Q: The target is high-potential iron-sulfur protein from Betaproteobacteria.

Target sequence: MQTSRRQFMIVAASLASSAALLSKESQAAEMLSESDPTAQTLGYKENATKVDKAKFPKYQAGEACDNCSLYQGKAGAANGPCPIYAGKLVAAKGWCNAYVKKA

Starting nanobody, numbered sequentially along the chain: QVQLQESGGGLVQAGGSLRLSCAASGRIDSIFFMGWFRQAPGKEREFVAAIIYIIGELNYADSVKGRFTISRDNAKNTVYLQMNSLKPEDTAVYYCAAVMTDKSGRLELYWGQGTQVTVSS

Structure prediction before any mutation:
């Protein structure tokens, strides 16, 4: 009966894999929540068409993060980093009151 | 109009420090955002650090947290970037950026001309 040697090696490999996964989780970009206090102050919505126009009358149809000068996402991506939110990911079709139209 | 002037760039050995300054001049209205971006050769311009004036927050990219410190002198409309523990991957042109309201209440983004930071190994 030699099962203990095989189980020991499987356990050791599993522990090493768990350590690697923890390291990768610390590097994952965080998605901005609409409930974030800064997001609420700036009226951030993941879908620009749901912006509260009464509170944010500056909003104009067609404005979105993917045509904002501060947005750092790649063309065609569903989301990308924004410096307003410390590099957290914002939805490409979202909007907030920090919107700056691209030149 | 508004002009942003960077200074303080240069060549430094890995582990060293530099302090960048950015002074805003011209017609200065309400500042919404003022801070730093950088662009390494062949890469997209990336966020480094900023002051979000409207909420009083200091924002840092993860890659610089604990090493870089942004500060301001409101009397001079100037922001500073103290860069410590510099690494070769910090080599880039550093751009000052400011977002301010225009006459219509819309935000405008202004850029400096950039200052080179080179970190040798």
């Amino acid at each position: 009966m030699q099962t203990s040697r095989r189980q020991f090696m499987i356990v050791a490999a599993s522990l090493a894999s768990s350590a690697a996964l923890l390291s990768k989780e610390s590097q994952a970009a965080e998605m901005l929540s609409e409930s974030d206090p800064t997001a609420q102050t700036l009226g951030y919505k993941e879908n620009a068409t749901k912006v509260d126009k009464a509170k944010f009358p500056k909003y104009q149809a067609g404005e979105a993060c993917d045509n904002c000068s501060l947005y750092q996402g790649k063309a065609g991506a569903a989301n990308g980093p924004c410096p307003i939110y410390a590099g957290k990911l914002v939805a490409a079709k979202g909007w907030c009151n920090a919107y700056v139209k691209k030149a | 109009q508004v002009q942003l002037q960077e200074s303080g760039g240069g060549l430094v050995q890995a582990g060293g420090s530099l302090r960048l300054s950015c002074a805003a001049s011209g017609r200065i209205d309400s500042i919404f955002f003022m801070g730093w971006f950088r662009q390494a050769p062949g890469k997209e311009r990336e966020f480094v650090a900023a002051i979000i004036y409207i909420i009083g927050e200091l924002n840092y990219a993860d890659s610089v947290k604990g090493r870089f410190t942004i500060s301001r002198d409101n009397a001079k409309n100037t922001v500073y970037l103290q860069m410590n523990s510099l690494k070769p991957e910090d080599t880039a042109v550093y751009y000052c950026a400011a977002v301010m309201t225009d006459k219509s209440g819309r935000l405008e983004l202004y850029w400096g001309q950039g200052t080179q930071v080179t970190v040798s190994s």

A: All structures and outcomes here are computed predictions, not measurements.

Q: Is the nanobody predicted to be a worse binder after N59→M?

A: Yes, far worse. In the binder's CDR2, N59 hydrogen-bonds to the backbone of target P83 and I84 and rests against A86. Methionine is longer and has no amide to make those bonds, which may be why the mutant has no reliable predicted binding position. The starting design stays.

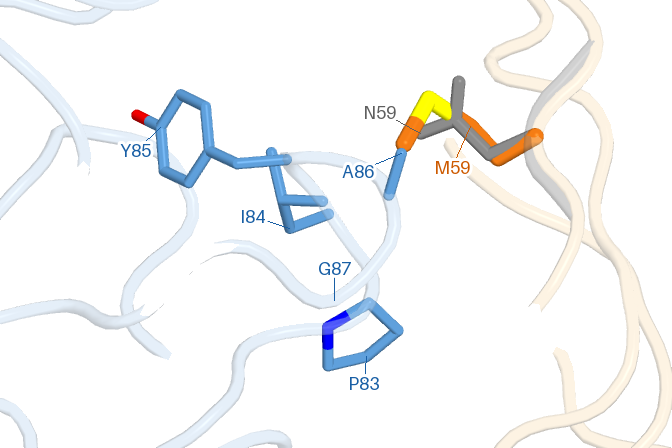
N59→M overlaid on the earlier pose near target P83, I84 and A86, with the old side chain gray, the new one orange and the target's residues blue. Here and below, any dashes link polar atoms that lie close in one sampled model; the description keeps to bonds found in a majority of the models.

Q: Does G105→K improve predicted binding?

A: No, it is much worse. Binder G105, in CDR3, just brushes target K58. The lysine finds no stable contact, and binder L107 comes off target V100. A positive charge near K58 may be unwelcome, or the loop may need glycine's flexibility.

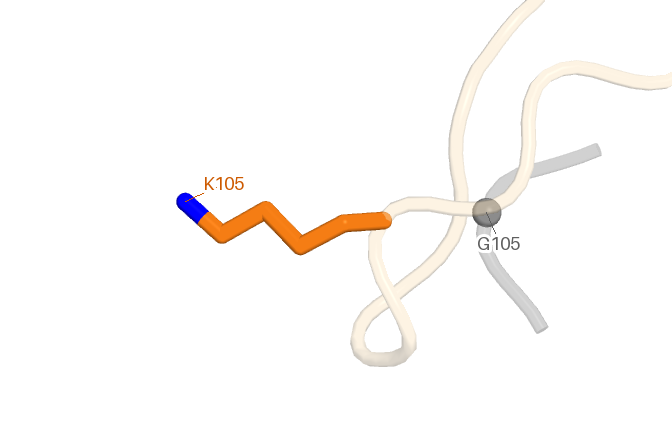
G105→K, with no target residue close enough to be drawn.

Q: How does L107→P affect modelled recognition of the target?

A: Recognition suffers badly. Binder L107, in CDR3, lies against target A98 and V100, whereas proline only grazes N97. Binder I54 gains contact with target T41, but binder F32 leaves A98, V99 leaves V100, and N59 loses its bond to the I84 backbone. Proline's rigid ring probably reshapes the loop and shifts the whole binder.

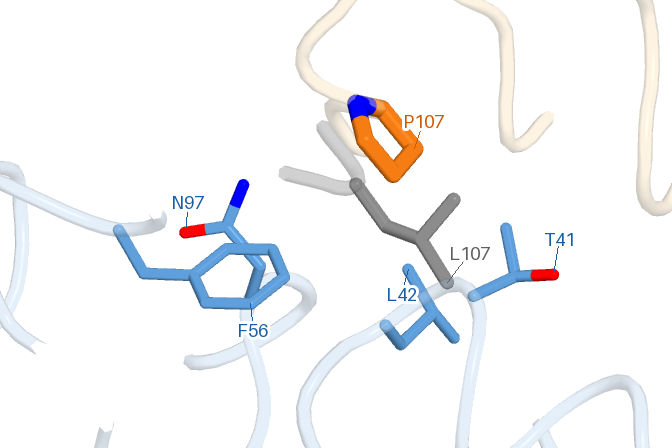
L107→P with the old binder overlaid on the new pose, near target T41, L42, F56 and N97.

Q: Good or bad for predicted binding: F32→A?

A: Very bad. The ring of binder F32, in CDR1, sits against target L42 and A98. Alanine keeps no lasting contact, and binder L107 also loses target V100. A methyl group seems too small to cover this nonpolar patch.

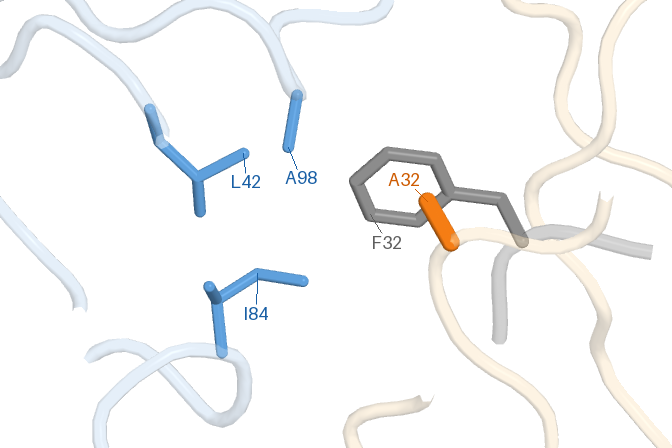
F32→A beside target L42, I84 and A98.

Q: Is E108→N expected to help or hurt?

A: Neither. Glutamate and asparagine both make only glancing contact with target V100 from this CDR3 position. Binder framework residue F37 loses its packing against target P83, with no clear overall cost. The starting design remains the best design so far.

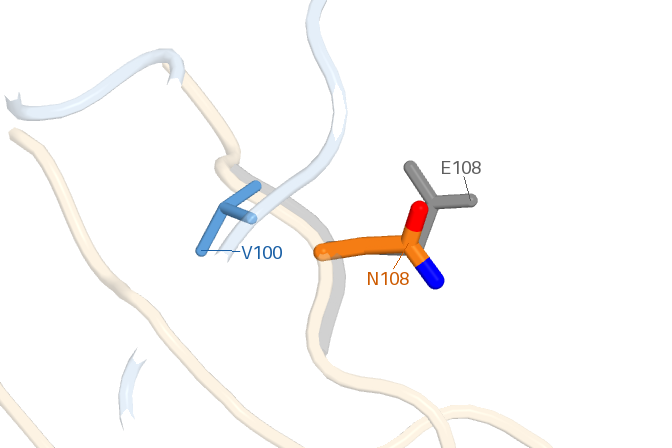
E108→N beside target V100.

Q: Which better describes the F33→D mutant in the predictions: a stronger binder than the best design so far, or a weaker one?

A: A much weaker one. Binder F33, in CDR1, covers target P83 and I84, and with aspartate the complex cannot be placed with confidence. The likely reason is that a small, charged group replaces a broad ring against nonpolar side chains, which offer nothing to make up for the water it would shed.

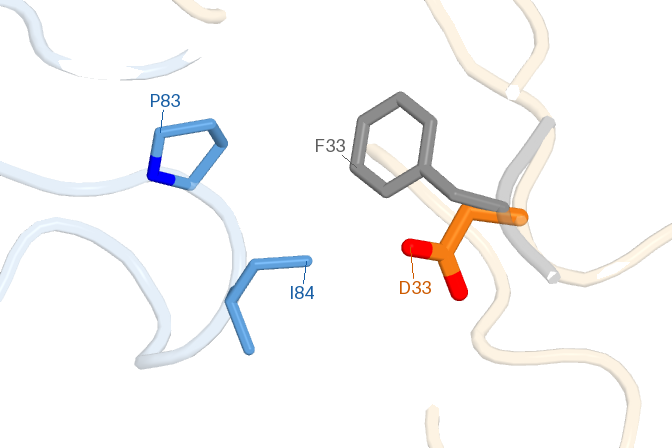
F33→D overlaid on the earlier pose beside target P83 and I84.

Q: Is the modelled binder worse after E108→H?

A: No, it is predicted to bind better. Histidine still only skims target V100, while elsewhere binder framework residue E44 gains a salt bridge with target K74. The contacts at 108 don't explain the improvement, and removing the negative charge seems insufficient, since asparagine does that too. E108→H is carried forward into the best design so far.

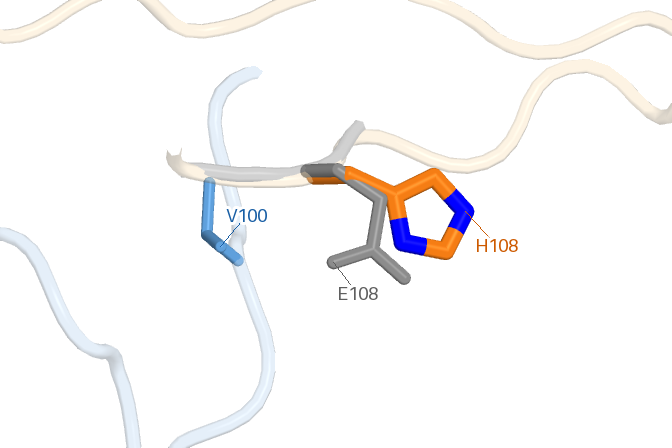
E108→H beside target V100.

Q: Does L109→D raise predicted binding?

A: No, it lowers it. Binder L109, in CDR3, lightly touches target S69 and V100. Aspartate hydrogen-bonds to S69 and fits more closely against V100, but the binder loses the E44 salt bridge to target K74 and the E57 hydrogen bond to target T38. The local gain may not repay those losses or the cost of partly burying a charge. Leucine stays.

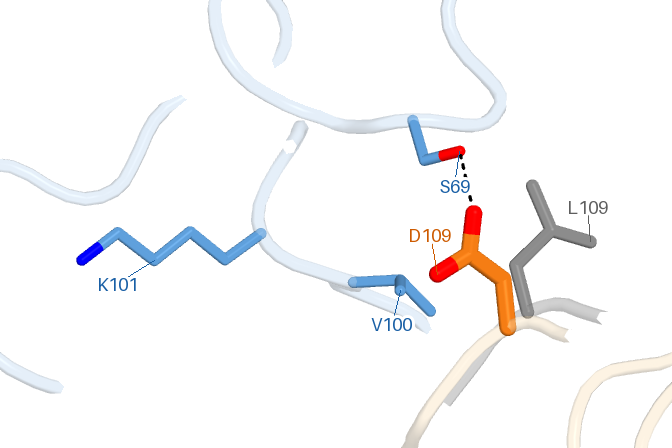
L109→D near target S69, V100 and K101.

Q: What does L107→F do to predicted recognition?

A: It suffers greatly. Binder residue 107 trades leucine's contacts with target A98 and V100 for ring contacts with N97 and A98, and binder F32 picks up target L42. The contact changes alone don't explain so large a drop, though the bulky ring may fit poorly against this target loop.

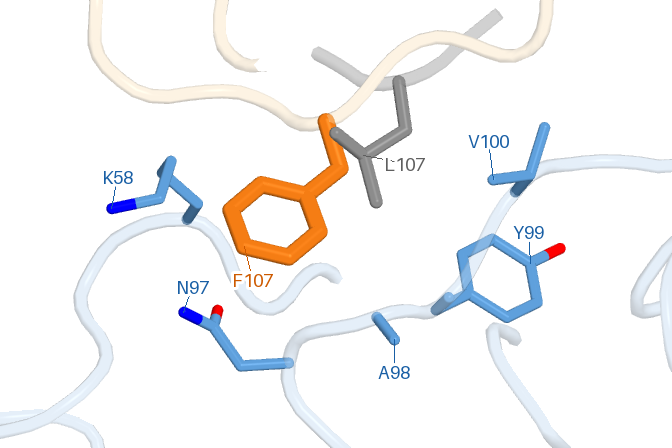
L107→F near target K58 and N97 to V100.

Q: Is N59→L good or bad for modelled binding?

A: Bad. Leucine rests on target I84 and A86 but cannot make asparagine's hydrogen bonds to the P83 and I84 backbone. Binder F33 also slips off target P83, and binder I55 off T38. Together with the methionine result, this suggests the site suits a compact polar side chain better than a greasy one.

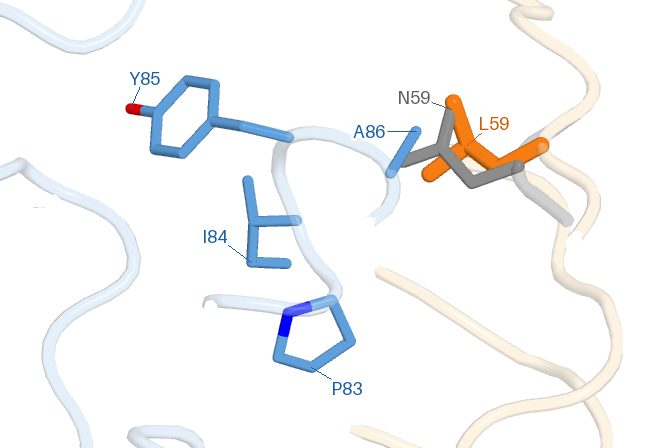
N59→L beside target P83 to A86.

Q: In the predictions, does L107→N help or hurt?

A: It helps a great deal. Where leucine only packs against target A98 and V100, asparagine hydrogen-bonds to the backbone of N97, A98 and Y99 while staying against V100. Binder F32 also gains contact with target L42 and N97. This loop apparently presents backbone groups that an amide can satisfy and the side chains of leucine, proline and phenylalanine cannot. L107→N joins E108→H in the best design so far.

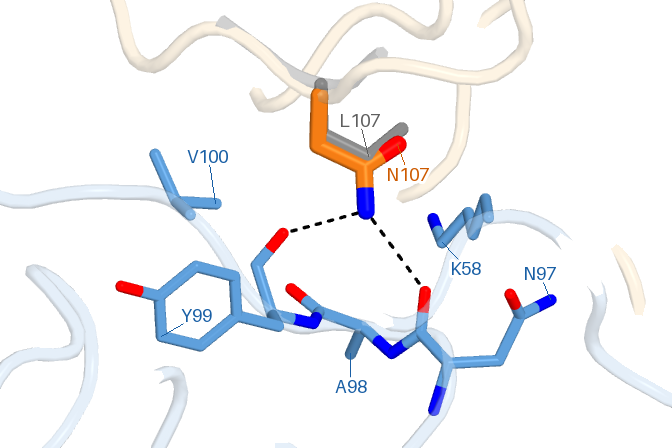
L107→N near target K58 and N97 to V100.

Q: Is the G56→D mutant predicted to be a stronger binder or a weaker one?

A: Neither; it is about equivalent. This binder CDR2 position has no persistent target contact as glycine or aspartate, which probably explains the tolerance. Binder I55 gains target T41 while binder F32 loses L42. The substitution is not kept.

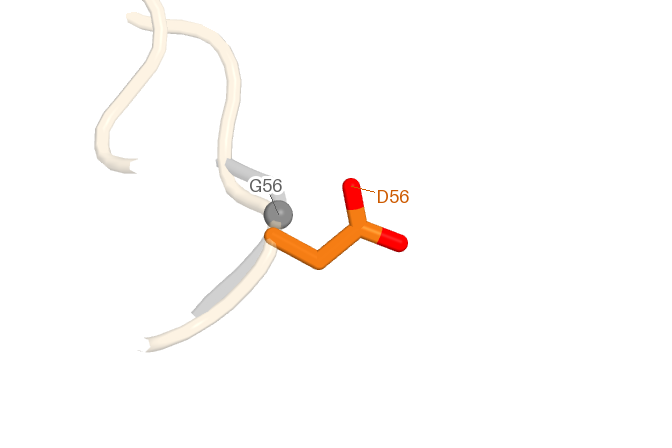
G56→D, with no target residue near enough to be drawn.

Q: Is predicted binding worse after E57→A?

A: No, it is about the same. Binder E57, in CDR2, hydrogen-bonds to and lies against T38 on a target helix, and alanine gives up both interactions. The bond seems worth little here, perhaps because water can replace it.

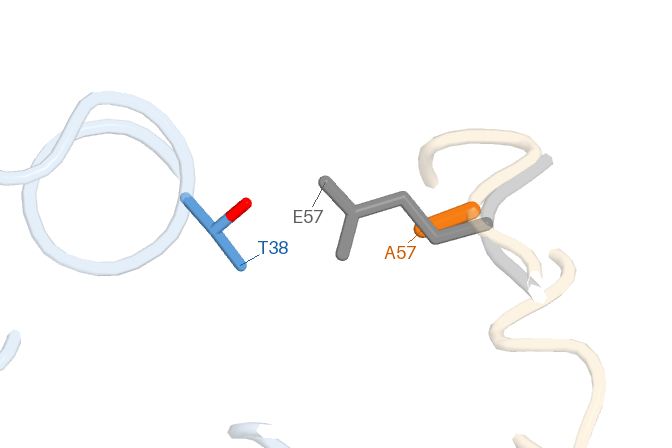
E57→A beside target T38.

Q: Is E57→L expected to make the binder bind better?

A: No, modelled binding stays about the same. Leucine loses the hydrogen bond and only brushes target T38. With charged, small and greasy side chains faring alike, binder position 57 appears to contribute little. Glutamate stays.

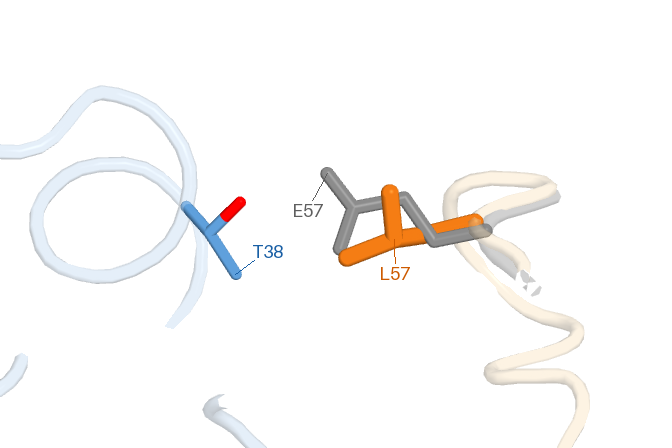
E57→L beside target T38.

Q: What is the effect of F32→P on computed recognition?

A: Recognition falls sharply. In the best design so far, binder F32 nestles among target L42, I84, N97 and A98, and proline holds on to none of them. Like alanine, it probably lacks the reach, and it may also distort CDR1.

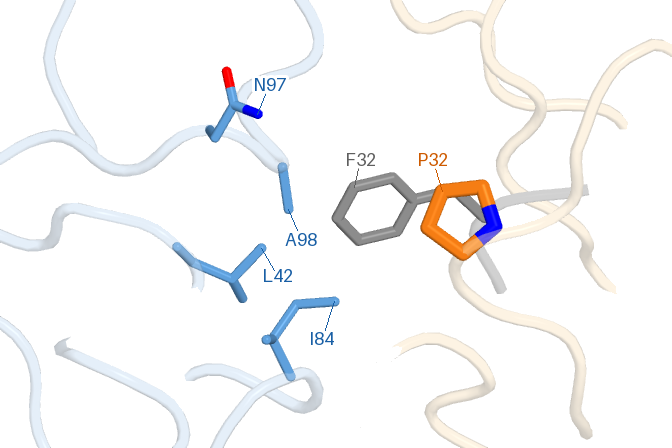
F32→P near target L42, I84, N97 and A98.

Q: Good or bad for expected binding: F32→Y?

A: Bad, though the drop is smaller than with alanine or proline. Tyrosine keeps the binder's contacts with target L42 and A98 but loses I84 and N97. The ring seems to preserve part of the fit, while the added hydroxyl may be hard to accommodate. Phenylalanine stays.

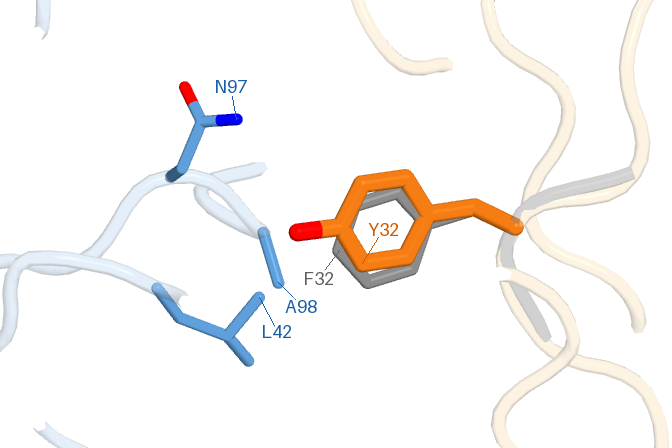
F32→Y with the old binder overlaid on the new pose, near target L42, N97 and A98.

Q: Does I55→L help or hurt in the model?

A: Neither. Binder I55, in CDR2, leans on target T38, and leucine reaches both T38 and T41. The helix surface seems to accept either branching of a similarly sized nonpolar side chain. The extra contact brings no clear benefit, so isoleucine stays.

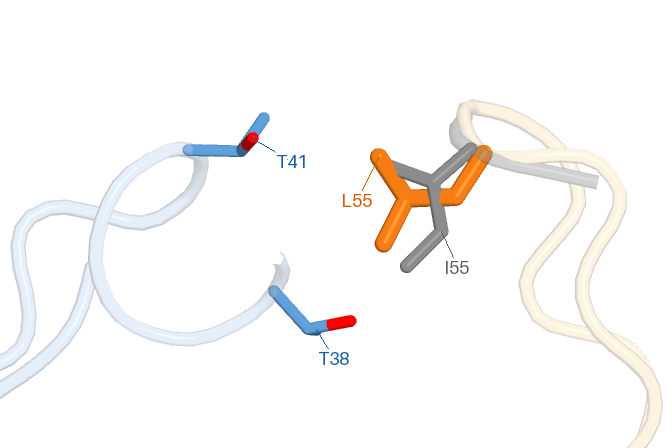
I55→L beside target T38 and T41.

Q: Is the F33→W mutant a stronger or weaker predicted binder than the best design so far?

A: A stronger one. Tryptophan covers target P83 and I84, as phenylalanine does. Binder F47 gains contact with target A86, and binder L109 with L70. Meanwhile binder I52 leaves I84, and N59 loses its hydrogen bonds to the P83 and I84 backbone. The larger ring plausibly buries this nonpolar patch well enough to outweigh those losses, so the N59 bonds are evidently not indispensable. F33→W is kept.

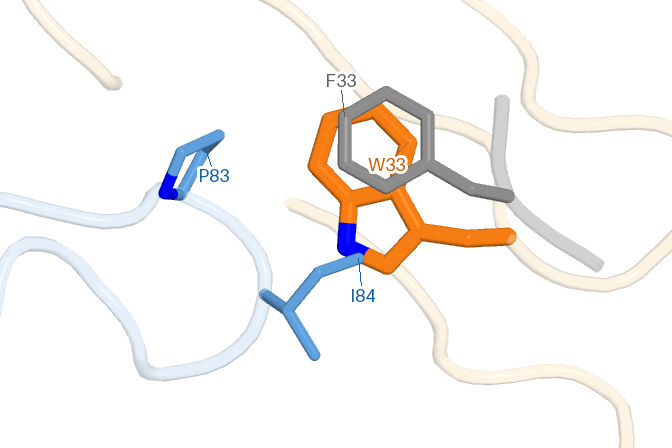
F33→W beside target P83 and I84.

Q: Which design is best overall?

A: The one carrying F33→W/L107→N/E108→H. It is predicted to bind far better than the starting design, and its interface is modelled with confidence.

Final sequence: QVQLQESGGGLVQAGGSLRLSCAASGRIDSIFWMGWFRQAPGKEREFVAAIIYIIGELNYADSVKGRFTISRDNAKNTVYLQMNSLKPEDTAVYYCAAVMTDKSGRNHLYWGQGTQVTVSS

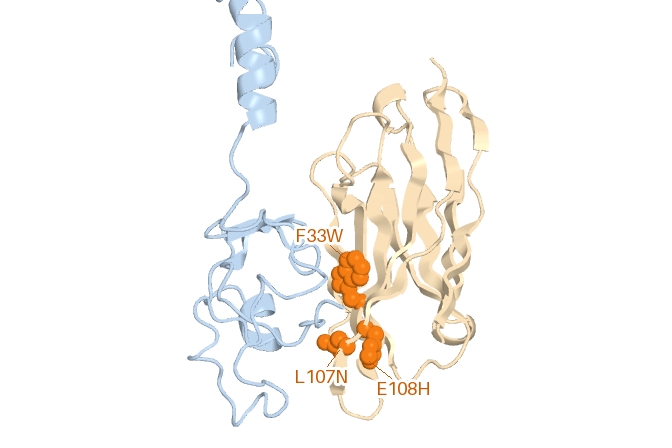
The whole final complex, with the target pale blue, the binder pale orange and the side chains that differ from the start as orange spheres.

Q: What does this target want from a binder?

A: The predictions favor aromatic rings on two nonpolar patches and an amide against a stretch of backbone. Binder position 32 does best with phenylalanine, against target L42, N97 and A98. Position 33 does best with tryptophan, over target P83 and I84, with binder F37 and F47 also meeting P83. At position 107, asparagine bonding to the backbone of target N97 to Y99 gives the largest predicted gain.

Around that core, the predictions favor asparagine at binder position 59, beside target A86, and leucine at 109, against S69 and L70. They also favor glycine at 105, whose backbone bonds to target K58 in the final design, next to a salt bridge from binder R106 to target E63. Histidine is preferred at 108, for unclear reasons. Binder positions 55 to 57 tolerate the substitutions tried but gain nothing from them.

The changes to avoid, by these predictions, are shrinking the ring at binder position 32 or adding a hydroxyl to it, aspartate at 33 or 109, methionine or leucine at 59, lysine at 105, and proline or phenylalanine at 107.